Designing a minibinder against a protein of unknown function (DUF3310)

Target sequence: MESTETKTDEICHPPHYCFGKNEPVKVIQDWKLSFCLGNVLKYIARAGRKEGNSKLQDLLKAKQYIEFEIEGLENENNHA

Starting binder sequence: SKIEDIRKIRKSLISIIIELAENPDDLEEILDKLEELMKETIKEYLEFKKENDDDEEDDELIEMIDDLMDFMLALDSFIDNLLEKEKKEQQ

Predicted structure:
Amino acid sequence: MESTETKTDEICHPPHYCFGKNEPVKVIQDWKLSFCLGNVLKYIARAGRKEGNSKLQDLLKAKQYIEFEIEGLENENNHA
Amino acid sequence: SKIEDIRKIRKSLISIIIELAENPDDLEEILDKLEELMKETIKEYLEFKKENDDDEEDDELIEMIDDLMDFMLALDSFIDNLLEKEKKEQQ
Repeated sequence: MESTETKTDEICHPPHYCFGKNEPVKVIQDWKLSFCLGNVLKYIARAGRKEGNSKLQDLLKAKQYIEFEIEGLENENNHA
Repeated sequence: SKIEDIRKIRKSLISIIIELAENPDDLEEILDKLEELMKETIKEYLEFKKENDDDEEDDELIEMIDDLMDFMLALDSFIDNLLEKEKKEQQ
């Protein structure tokens, strides 16, 4: 079984391999994003790609989670 | 009370899980409910941290909310994947 089988390894395998690396939940875990920043990533990735949700609605949701994250950081800075 | 607020969030999450198991045809509605719960949860978390940053007992409550939020984000991704799979099967 020592034949040369390595030629197929240079190409990204069927979509489940390529596509698994780009799933928002995996990026969130790999980058250790907070709950708010994880939601920002999710809504940006979803914007304009999901029927039933307008791109504007998803961008506004992403914006809201950015504001939640900023609020949390501002609360930390206000403690002496 | 803060514990009661956390218990309400947990009950709402459990209700969503049960609805998912009993009504798998309504995934978009279930996802909308979960995402609304996620927004309500982060609002409660931020208010809680703002009022209770100095208390060790509140640290345990904050960790409980963090765990709930982590689970909600994972569940949201799971439902999204189910929706994407359904759309591909309709093509």

All structures and effects on binding described here are computed predictions, not measurements.

1. The starting design is the first incumbent, the best design so far. Its loop residue Asp53 lies against target His79 and hydrogen-bonds to it. What does p.Asp53Glu do? Result: The variant is less likely to bind, by the model, and is dropped. It cannot be placed reliably on the target, so its contacts are unknown. Glutamate keeps the charge but is one carbon longer, which may spoil the fit with the histidine.

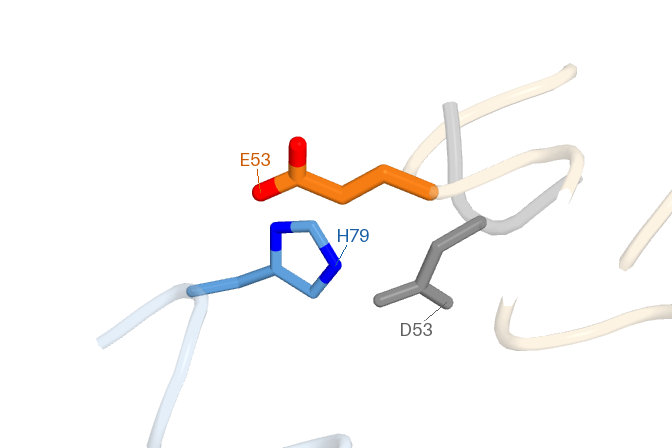
Binder p.Asp53Glu near target His79, with the old side chain gray, the new one orange and target residues blue. Each close-up shows one of several predicted models, with close polar atoms joined by dashes; the description keeps to bonds found in a majority of the models.

2. Binder Lys87, late in helix 3, only grazes target Glu51. How does p.Lys87Pro fare? Result: The model rates binding less likely and finds no dependable arrangement for the pair. Proline lacks a backbone amide hydrogen, so it probably disturbs the helix even where the side chain contributes little.

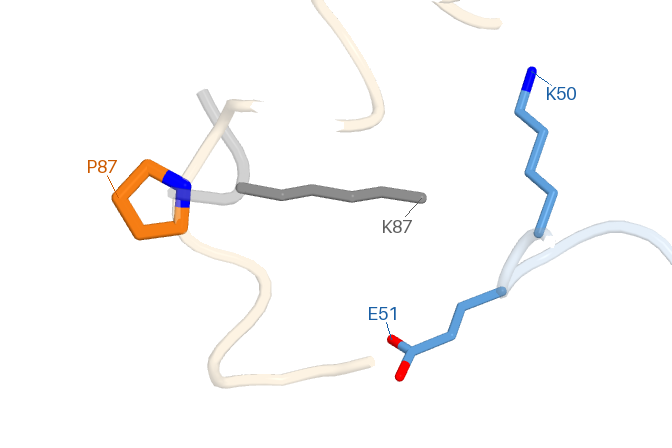
Binder p.Lys87Pro with target Lys50 and Glu51.

3. In binder helix 2, Glu35 forms salt bridges with target Lys42, Arg46 and Lys61 and hydrogen-bonds to Tyr43. Binder Leu46 rests against target Phe68 and Glu71, while binder Lys88 has no lasting contact. What follows from p.Glu35Gln/p.Leu46Val/p.Lys88Gln? Result: Binding becomes far less likely in the model, with no trustworthy docking, and the incumbent stays. Removing the charge that faces three basic residues is a plausible cause, but the shorter valine could also matter.

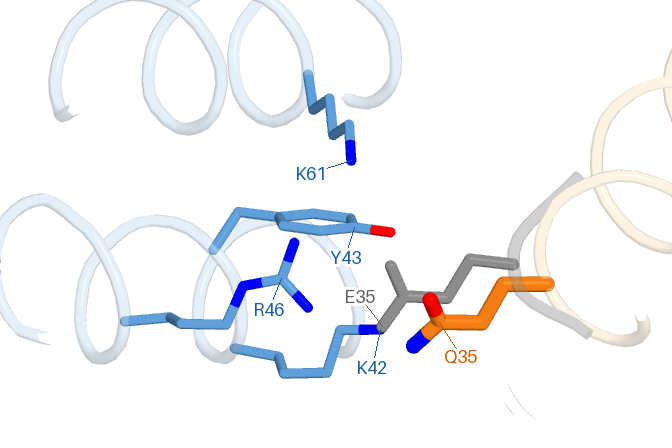
Binder p.Glu35Gln, overlaid on the incumbent's pose, with target Lys42, Tyr43, Arg46 and Lys61.

4. Binder Met69, in helix 3, presses against target Phe35. What is the effect of p.Met69Arg? Result: This variant is far less likely to bind, by the model, which cannot settle on a position for it. Arginine probably forces a charge into a nonpolar contact, where shedding its water is costly. Met69 is kept.

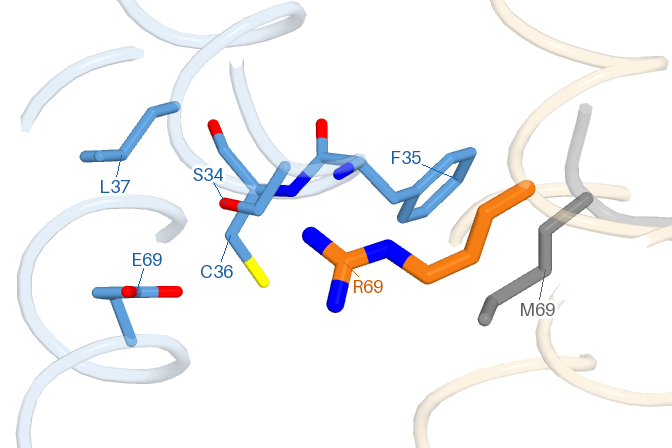
Binder p.Met69Arg, overlaid on the incumbent's pose, with target Ser34, Phe35, Cys36, Leu37 and Glu69.

5. The next binder residue, Asp70, makes no consistent contact with the target. What happens with p.Asp70Met? Result: The model finds the variant far more likely to bind, and it becomes the incumbent. Met70 joins the side chains around target Phe35, and binder Leu73 gains contact with target Gly38. Replacing a carboxylate with a flexible nonpolar chain probably helps bury the aromatic ring.

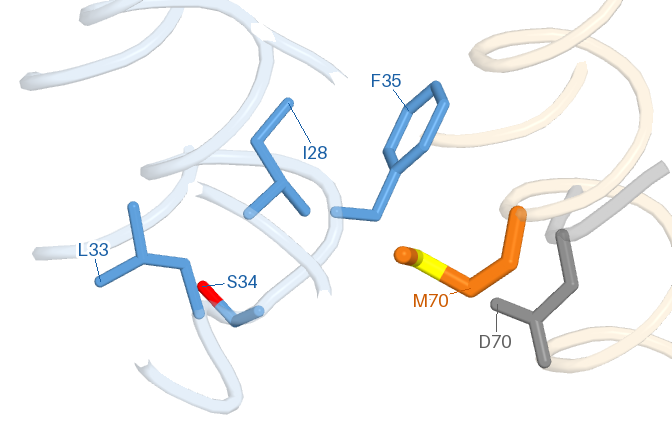
Binder p.Asp70Met with target Ile28, Leu33, Ser34 and Phe35.

6. Binder Ile42, in helix 2, touches target Phe35, Cys36 and Phe68. How does p.Ile42Ala compare? Result: It is less likely to bind, by the model, and is set aside. Alanine still meets both phenylalanines but no longer reaches Cys36, suggesting that it underfills this hydrophobic space.

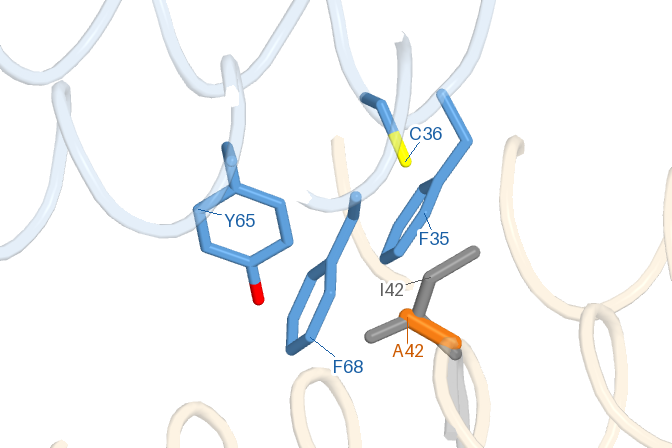
Binder p.Ile42Ala with target Phe35, Cys36, Tyr65 and Phe68.

7. In binder helix 3, Asp76 forms a salt bridge with target Lys42, and Asn81 has no regular partner. What comes of p.Asp76Glu/p.Asn81Ser? Result: The modelled likelihood of binding falls, so neither mutation is kept. Glu76 retains the bridge and adds a hydrogen bond to target Tyr43, Ser81 stays uninvolved, and binder Lys85 meets target Tyr17. However, binder Glu35 loses its bridge to target Lys42. The longer acid may upset a shared charge network, though it is not tested alone.

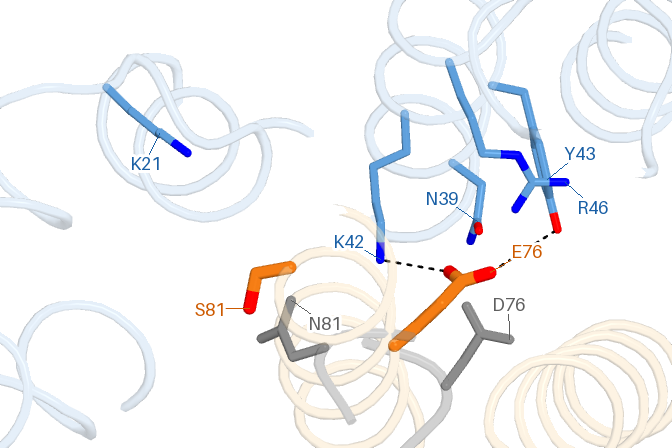
Binder p.Asp76Glu/p.Asn81Ser with target Lys21, Asn39, Lys42, Tyr43 and Arg46.

8. Binder Leu31, in helix 2, brushes target Arg46. Binder Glu35 engages target Lys42, Tyr43, Arg46 and Lys61, and binder Glu84, in helix 3, pairs with target Lys50. What does p.Leu31Ala/p.Glu35Gln/p.Glu84Asp do? Result: By the model, the variant is far less likely to bind, and the incumbent stands. Ala31 and Asp84 hold no contacts, Gln35 only skims its neighbours, and binder Asp80 switches its salt bridge from target Lys50 to Lys42. Both variants carrying Gln35 fare much worse, which suggests that the charge matters, although neither isolates it.

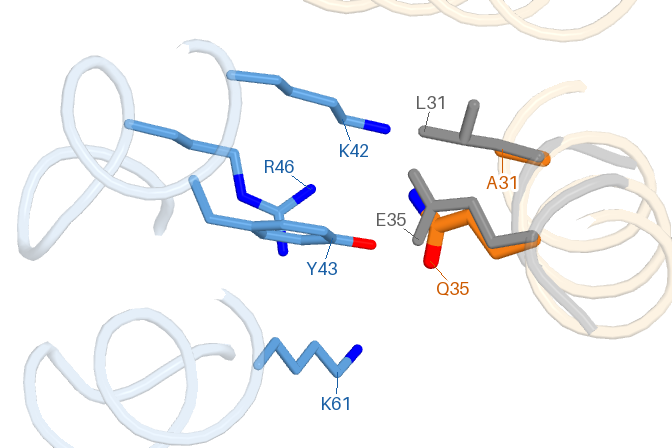
Binder p.Glu35Gln and p.Leu31Ala, with the old binder overlaid on the new pose, beside target Lys42, Tyr43, Arg46 and Lys61.

9. In binder helix 3, Ala74 scarcely reaches target Val25, and Glu84 has its salt bridge with target Lys50. How does p.Ala74Phe/p.Glu84Trp fare? Result: The variant is more likely to bind, by the model, and takes over as incumbent. Phe74 lies across target Val25, Ile28 and Gln29, while Trp84 gives up the bridge and only grazes target Arg49. The added nonpolar contact at position 74 seems the likelier source of the gain, but the mutations are not separated.

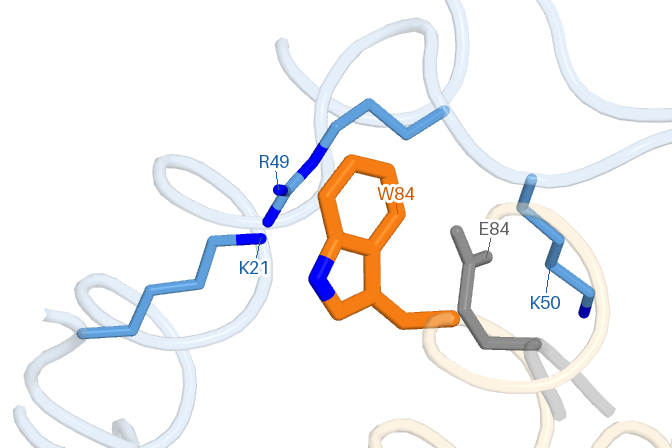
Binder p.Glu84Trp with target Lys21, Arg49 and Lys50.

10. Binder Ile42 sits against target Phe35, Cys36 and Phe68, and binder Lys49, farther along helix 2, pairs with target Glu76. What is the effect of p.Ile42Tyr/p.Lys49Thr? Result: The model makes binding far less likely, and the pair is discarded. Tyr42 keeps the same partners, but Thr49 loses the salt bridge and binder Leu46 parts from target Phe68. The bulky ring may crowd the site, the missing charge may hurt, or both.

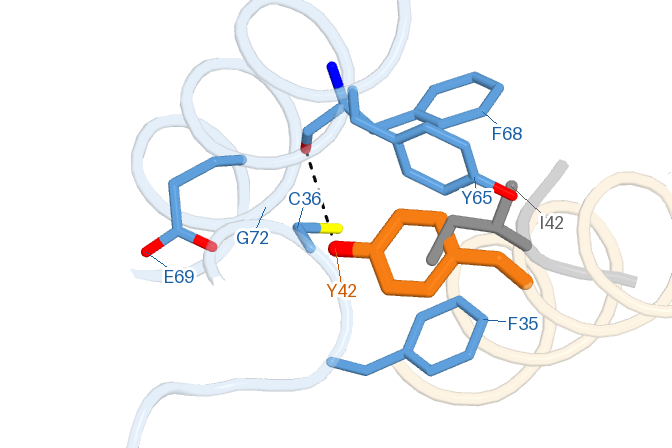
Binder p.Ile42Tyr with target Phe35, Cys36, Tyr65, Phe68, Glu69 and Gly72.

11. Binder Glu28, in helix 2, has no stable contact. In binder helix 3, Ser77 touches target Val25, and Asp80 now only brushes target Arg46. What happens with p.Glu28Asn/p.Ser77Ile/p.Asp80Phe? Result: Binding is more likely, by the model, and all three mutations pass into the new incumbent. Asn28 hydrogen-bonds to target Lys50 and the backbone of Glu51. Ile77 spans target Val25 and Lys42, and Phe80 lies against target Arg46, Arg49 and Lys50. Lysine and arginine have hydrocarbon stems that can accept nonpolar neighbours, which may explain part of the shared gain.

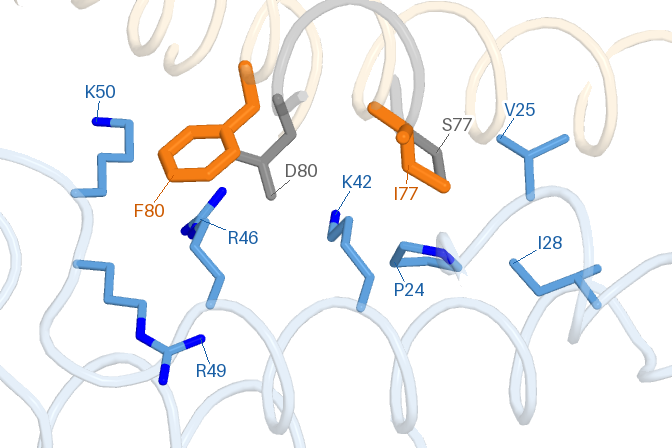
Binder p.Asp80Phe and p.Ser77Ile with target Pro24, Val25, Ile28, Lys42, Arg46, Arg49 and Lys50.

12. Binder Leu73, in helix 3, nestles against target Ile28, Phe35, Gly38 and Asn39. How does p.Leu73Phe compare? Result: It is far less likely to bind, by the model, so Leu73 stays. The ring gains target Ser34 and loses Asn39. Binder Phe80 and Trp84 pick up contacts, but binder Asn28 loses both hydrogen bonds and binder Leu31 leaves target Lys50. These distant changes suggest that the larger side chain shifts the whole binder.

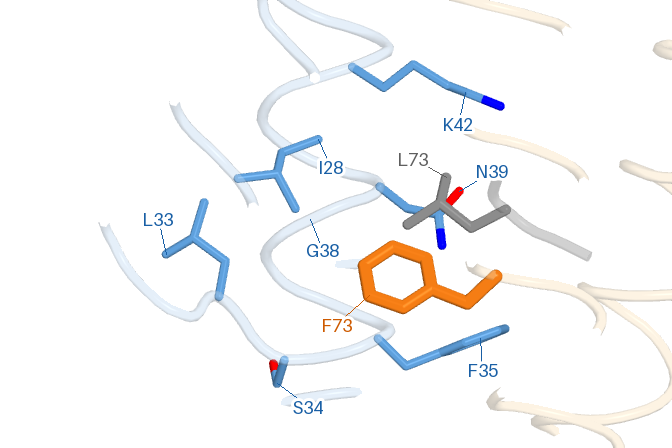
Binder p.Leu73Phe with target Ile28, Leu33, Ser34, Phe35, Gly38, Asn39 and Lys42.

13. Binder Leu31 now rests on target Lys50, and binder Ile77 on target Val25 and Lys42. What follows from p.Leu31Gln/p.Ile77Val? Result: The model judges the variant less likely to bind, and the incumbent holds. Gln31 hydrogen-bonds to target Arg46 and Lys50, and Val77 adds target Pro24, but binder Phe80 loses target Arg49 and Lys50. Exposed hydrogen bonds compete with water and may not repay the lost packing.

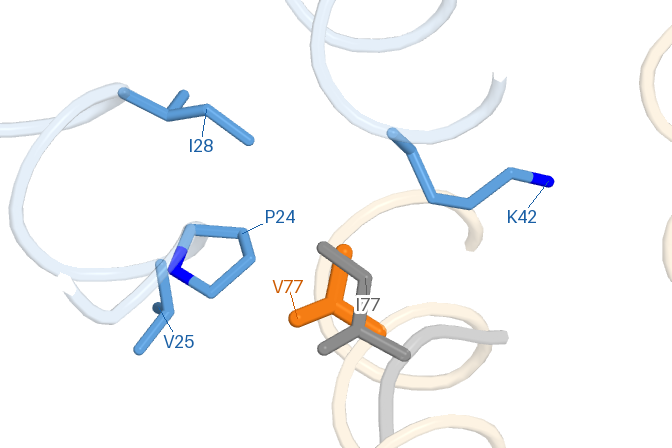
Binder p.Ile77Val with target Pro24, Val25, Ile28 and Lys42.

14. Binder Leu31 touches target Lys50, while binder Phe74 covers target Val25, Ile28 and Gln29. What does p.Leu31Phe/p.Phe74Ala do? Result: The chance of binding drops sharply in the model, and neither mutation survives. Phe31 meets target Arg46 and Lys50, but Ala74 loses its hold on the target. Binder Asn28 also loses its hydrogen bonds, and binder Phe80 leaves target Arg49. Uncovering the Val25 patch probably hurts, and crowding at position 31 may contribute.

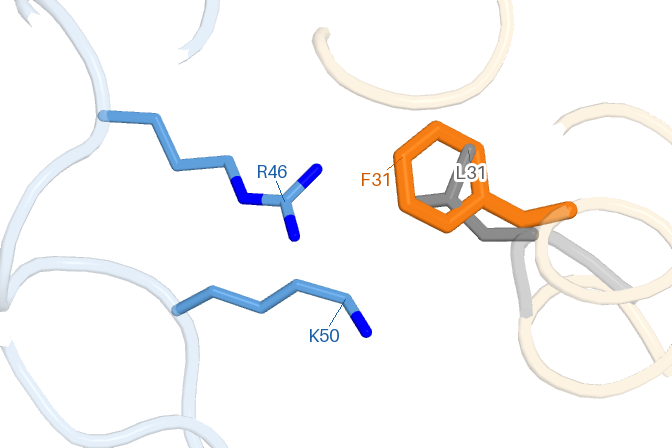
Binder p.Leu31Phe with target Arg46 and Lys50.

15. Binder Phe80 lies along target Arg46, Arg49 and Lys50. What is the effect of p.Phe80Leu? Result: The variant is about as likely to bind, by the model, and does not displace the incumbent. Leu80 trades target Arg49 for Phe19. Binder Trp84 reaches target Cys18 and Phe19, and binder Lys87 pairs with target Glu51, while binder Asn28 loses its bond to that residue's backbone and binder Asp32 its bridge to target Lys50. Gains and losses appear to balance, so an aromatic ring seems optional here.

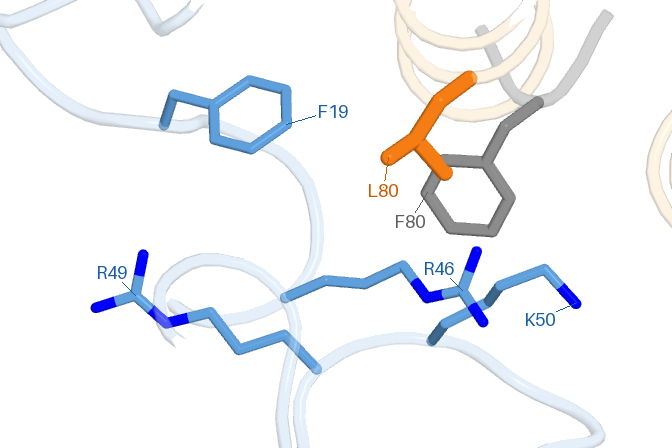
Binder p.Phe80Leu with target Phe19, Arg46, Arg49 and Lys50.

16. Binder Phe74 contacts target Val25, Ile28 and Gln29. How does p.Phe74Met fare? Result: The modelled likelihood of binding is essentially unchanged, and Phe74 is retained. Methionine loses Gln29 but still covers Val25 and Ile28, suggesting that these two nonpolar partners matter most.

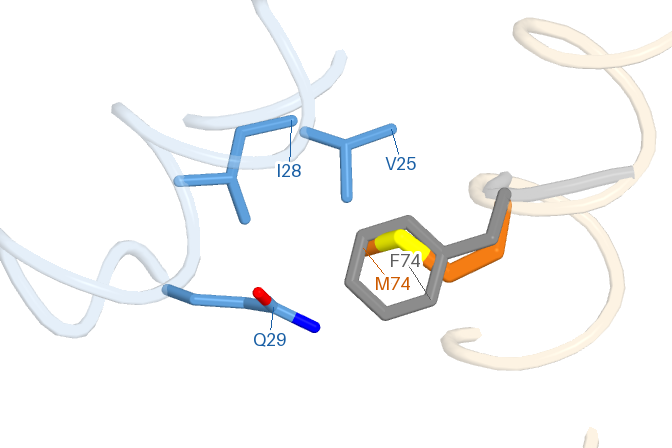
Binder p.Phe74Met with target Val25, Ile28 and Gln29.

17. Binder Lys50, in helix 2, leans on target Asn75. What happens with p.Lys50Arg? Result: By the model, binding is about equally likely, and the incumbent remains. Arginine makes the same contact, so either long, basic side chain seems to serve.

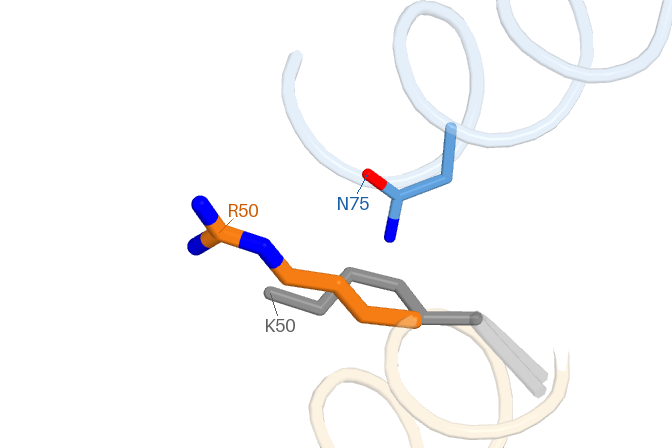
Binder p.Lys50Arg with target Asn75.

The best design is variant 11, which carries p.Glu28Asn/p.Asp70Met/p.Ala74Phe/p.Ser77Ile/p.Asp80Phe/p.Glu84Trp. By the model, it is far more likely to bind than the starting design, and its interface is predicted with confidence.

Final binder sequence: SKIEDIRKIRKSLISIIIELAENPDDLNEILDKLEELMKETIKEYLEFKKENDDDEEDDELIEMIDDLMMFMLFLDIFIFNLLWKEKKEQQ

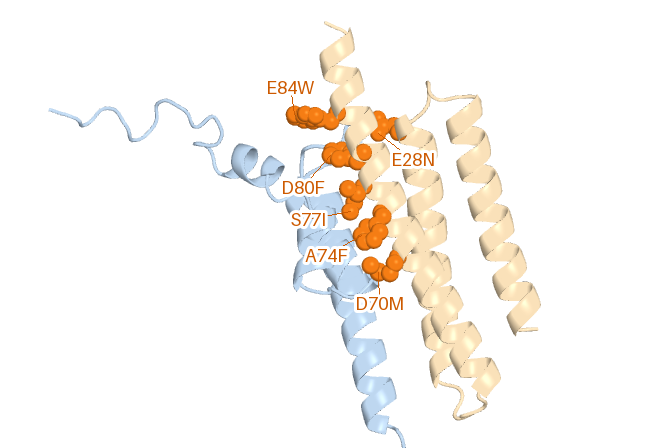
The whole final complex, with the target pale blue, the binder pale orange and side chains that differ from the start as orange spheres.

The predictions favor a well-fitted nonpolar core around target Phe35 and Phe68, supplied by binder Met38, Ile42, Leu46, Met69, Met70 and Leu73. Met70 is the one gain traced to a single mutation. Beside this core, target Val25 and Ile28 suit a sizeable nonpolar residue at binder position 74, either phenylalanine or methionine, with Ile77 nearby. At binder position 80, phenylalanine or leucine can cover the stems of target Arg46 and Lys50.

The favored designs also keep complementary polar groups. Binder Glu35 faces target Lys42, Arg46 and Lys61, binder Asp76 shares target Lys42, binder Lys49 pairs with target Glu76, and binder Asn28 and Asp32 engage target Lys50. Support for these is less direct, since it comes from contacts and combined mutations.

On the binder, the predictions argue against arginine at 69, alanine at 42, phenylalanine at 73, glutamate at 53 and proline at 87. With less certainty, they also disfavor neutralizing Glu35, lengthening Asp76, enlarging Ile42 or shrinking Phe74. Additional contacts are no guarantee of better predicted binding when they come at the expense of existing ones.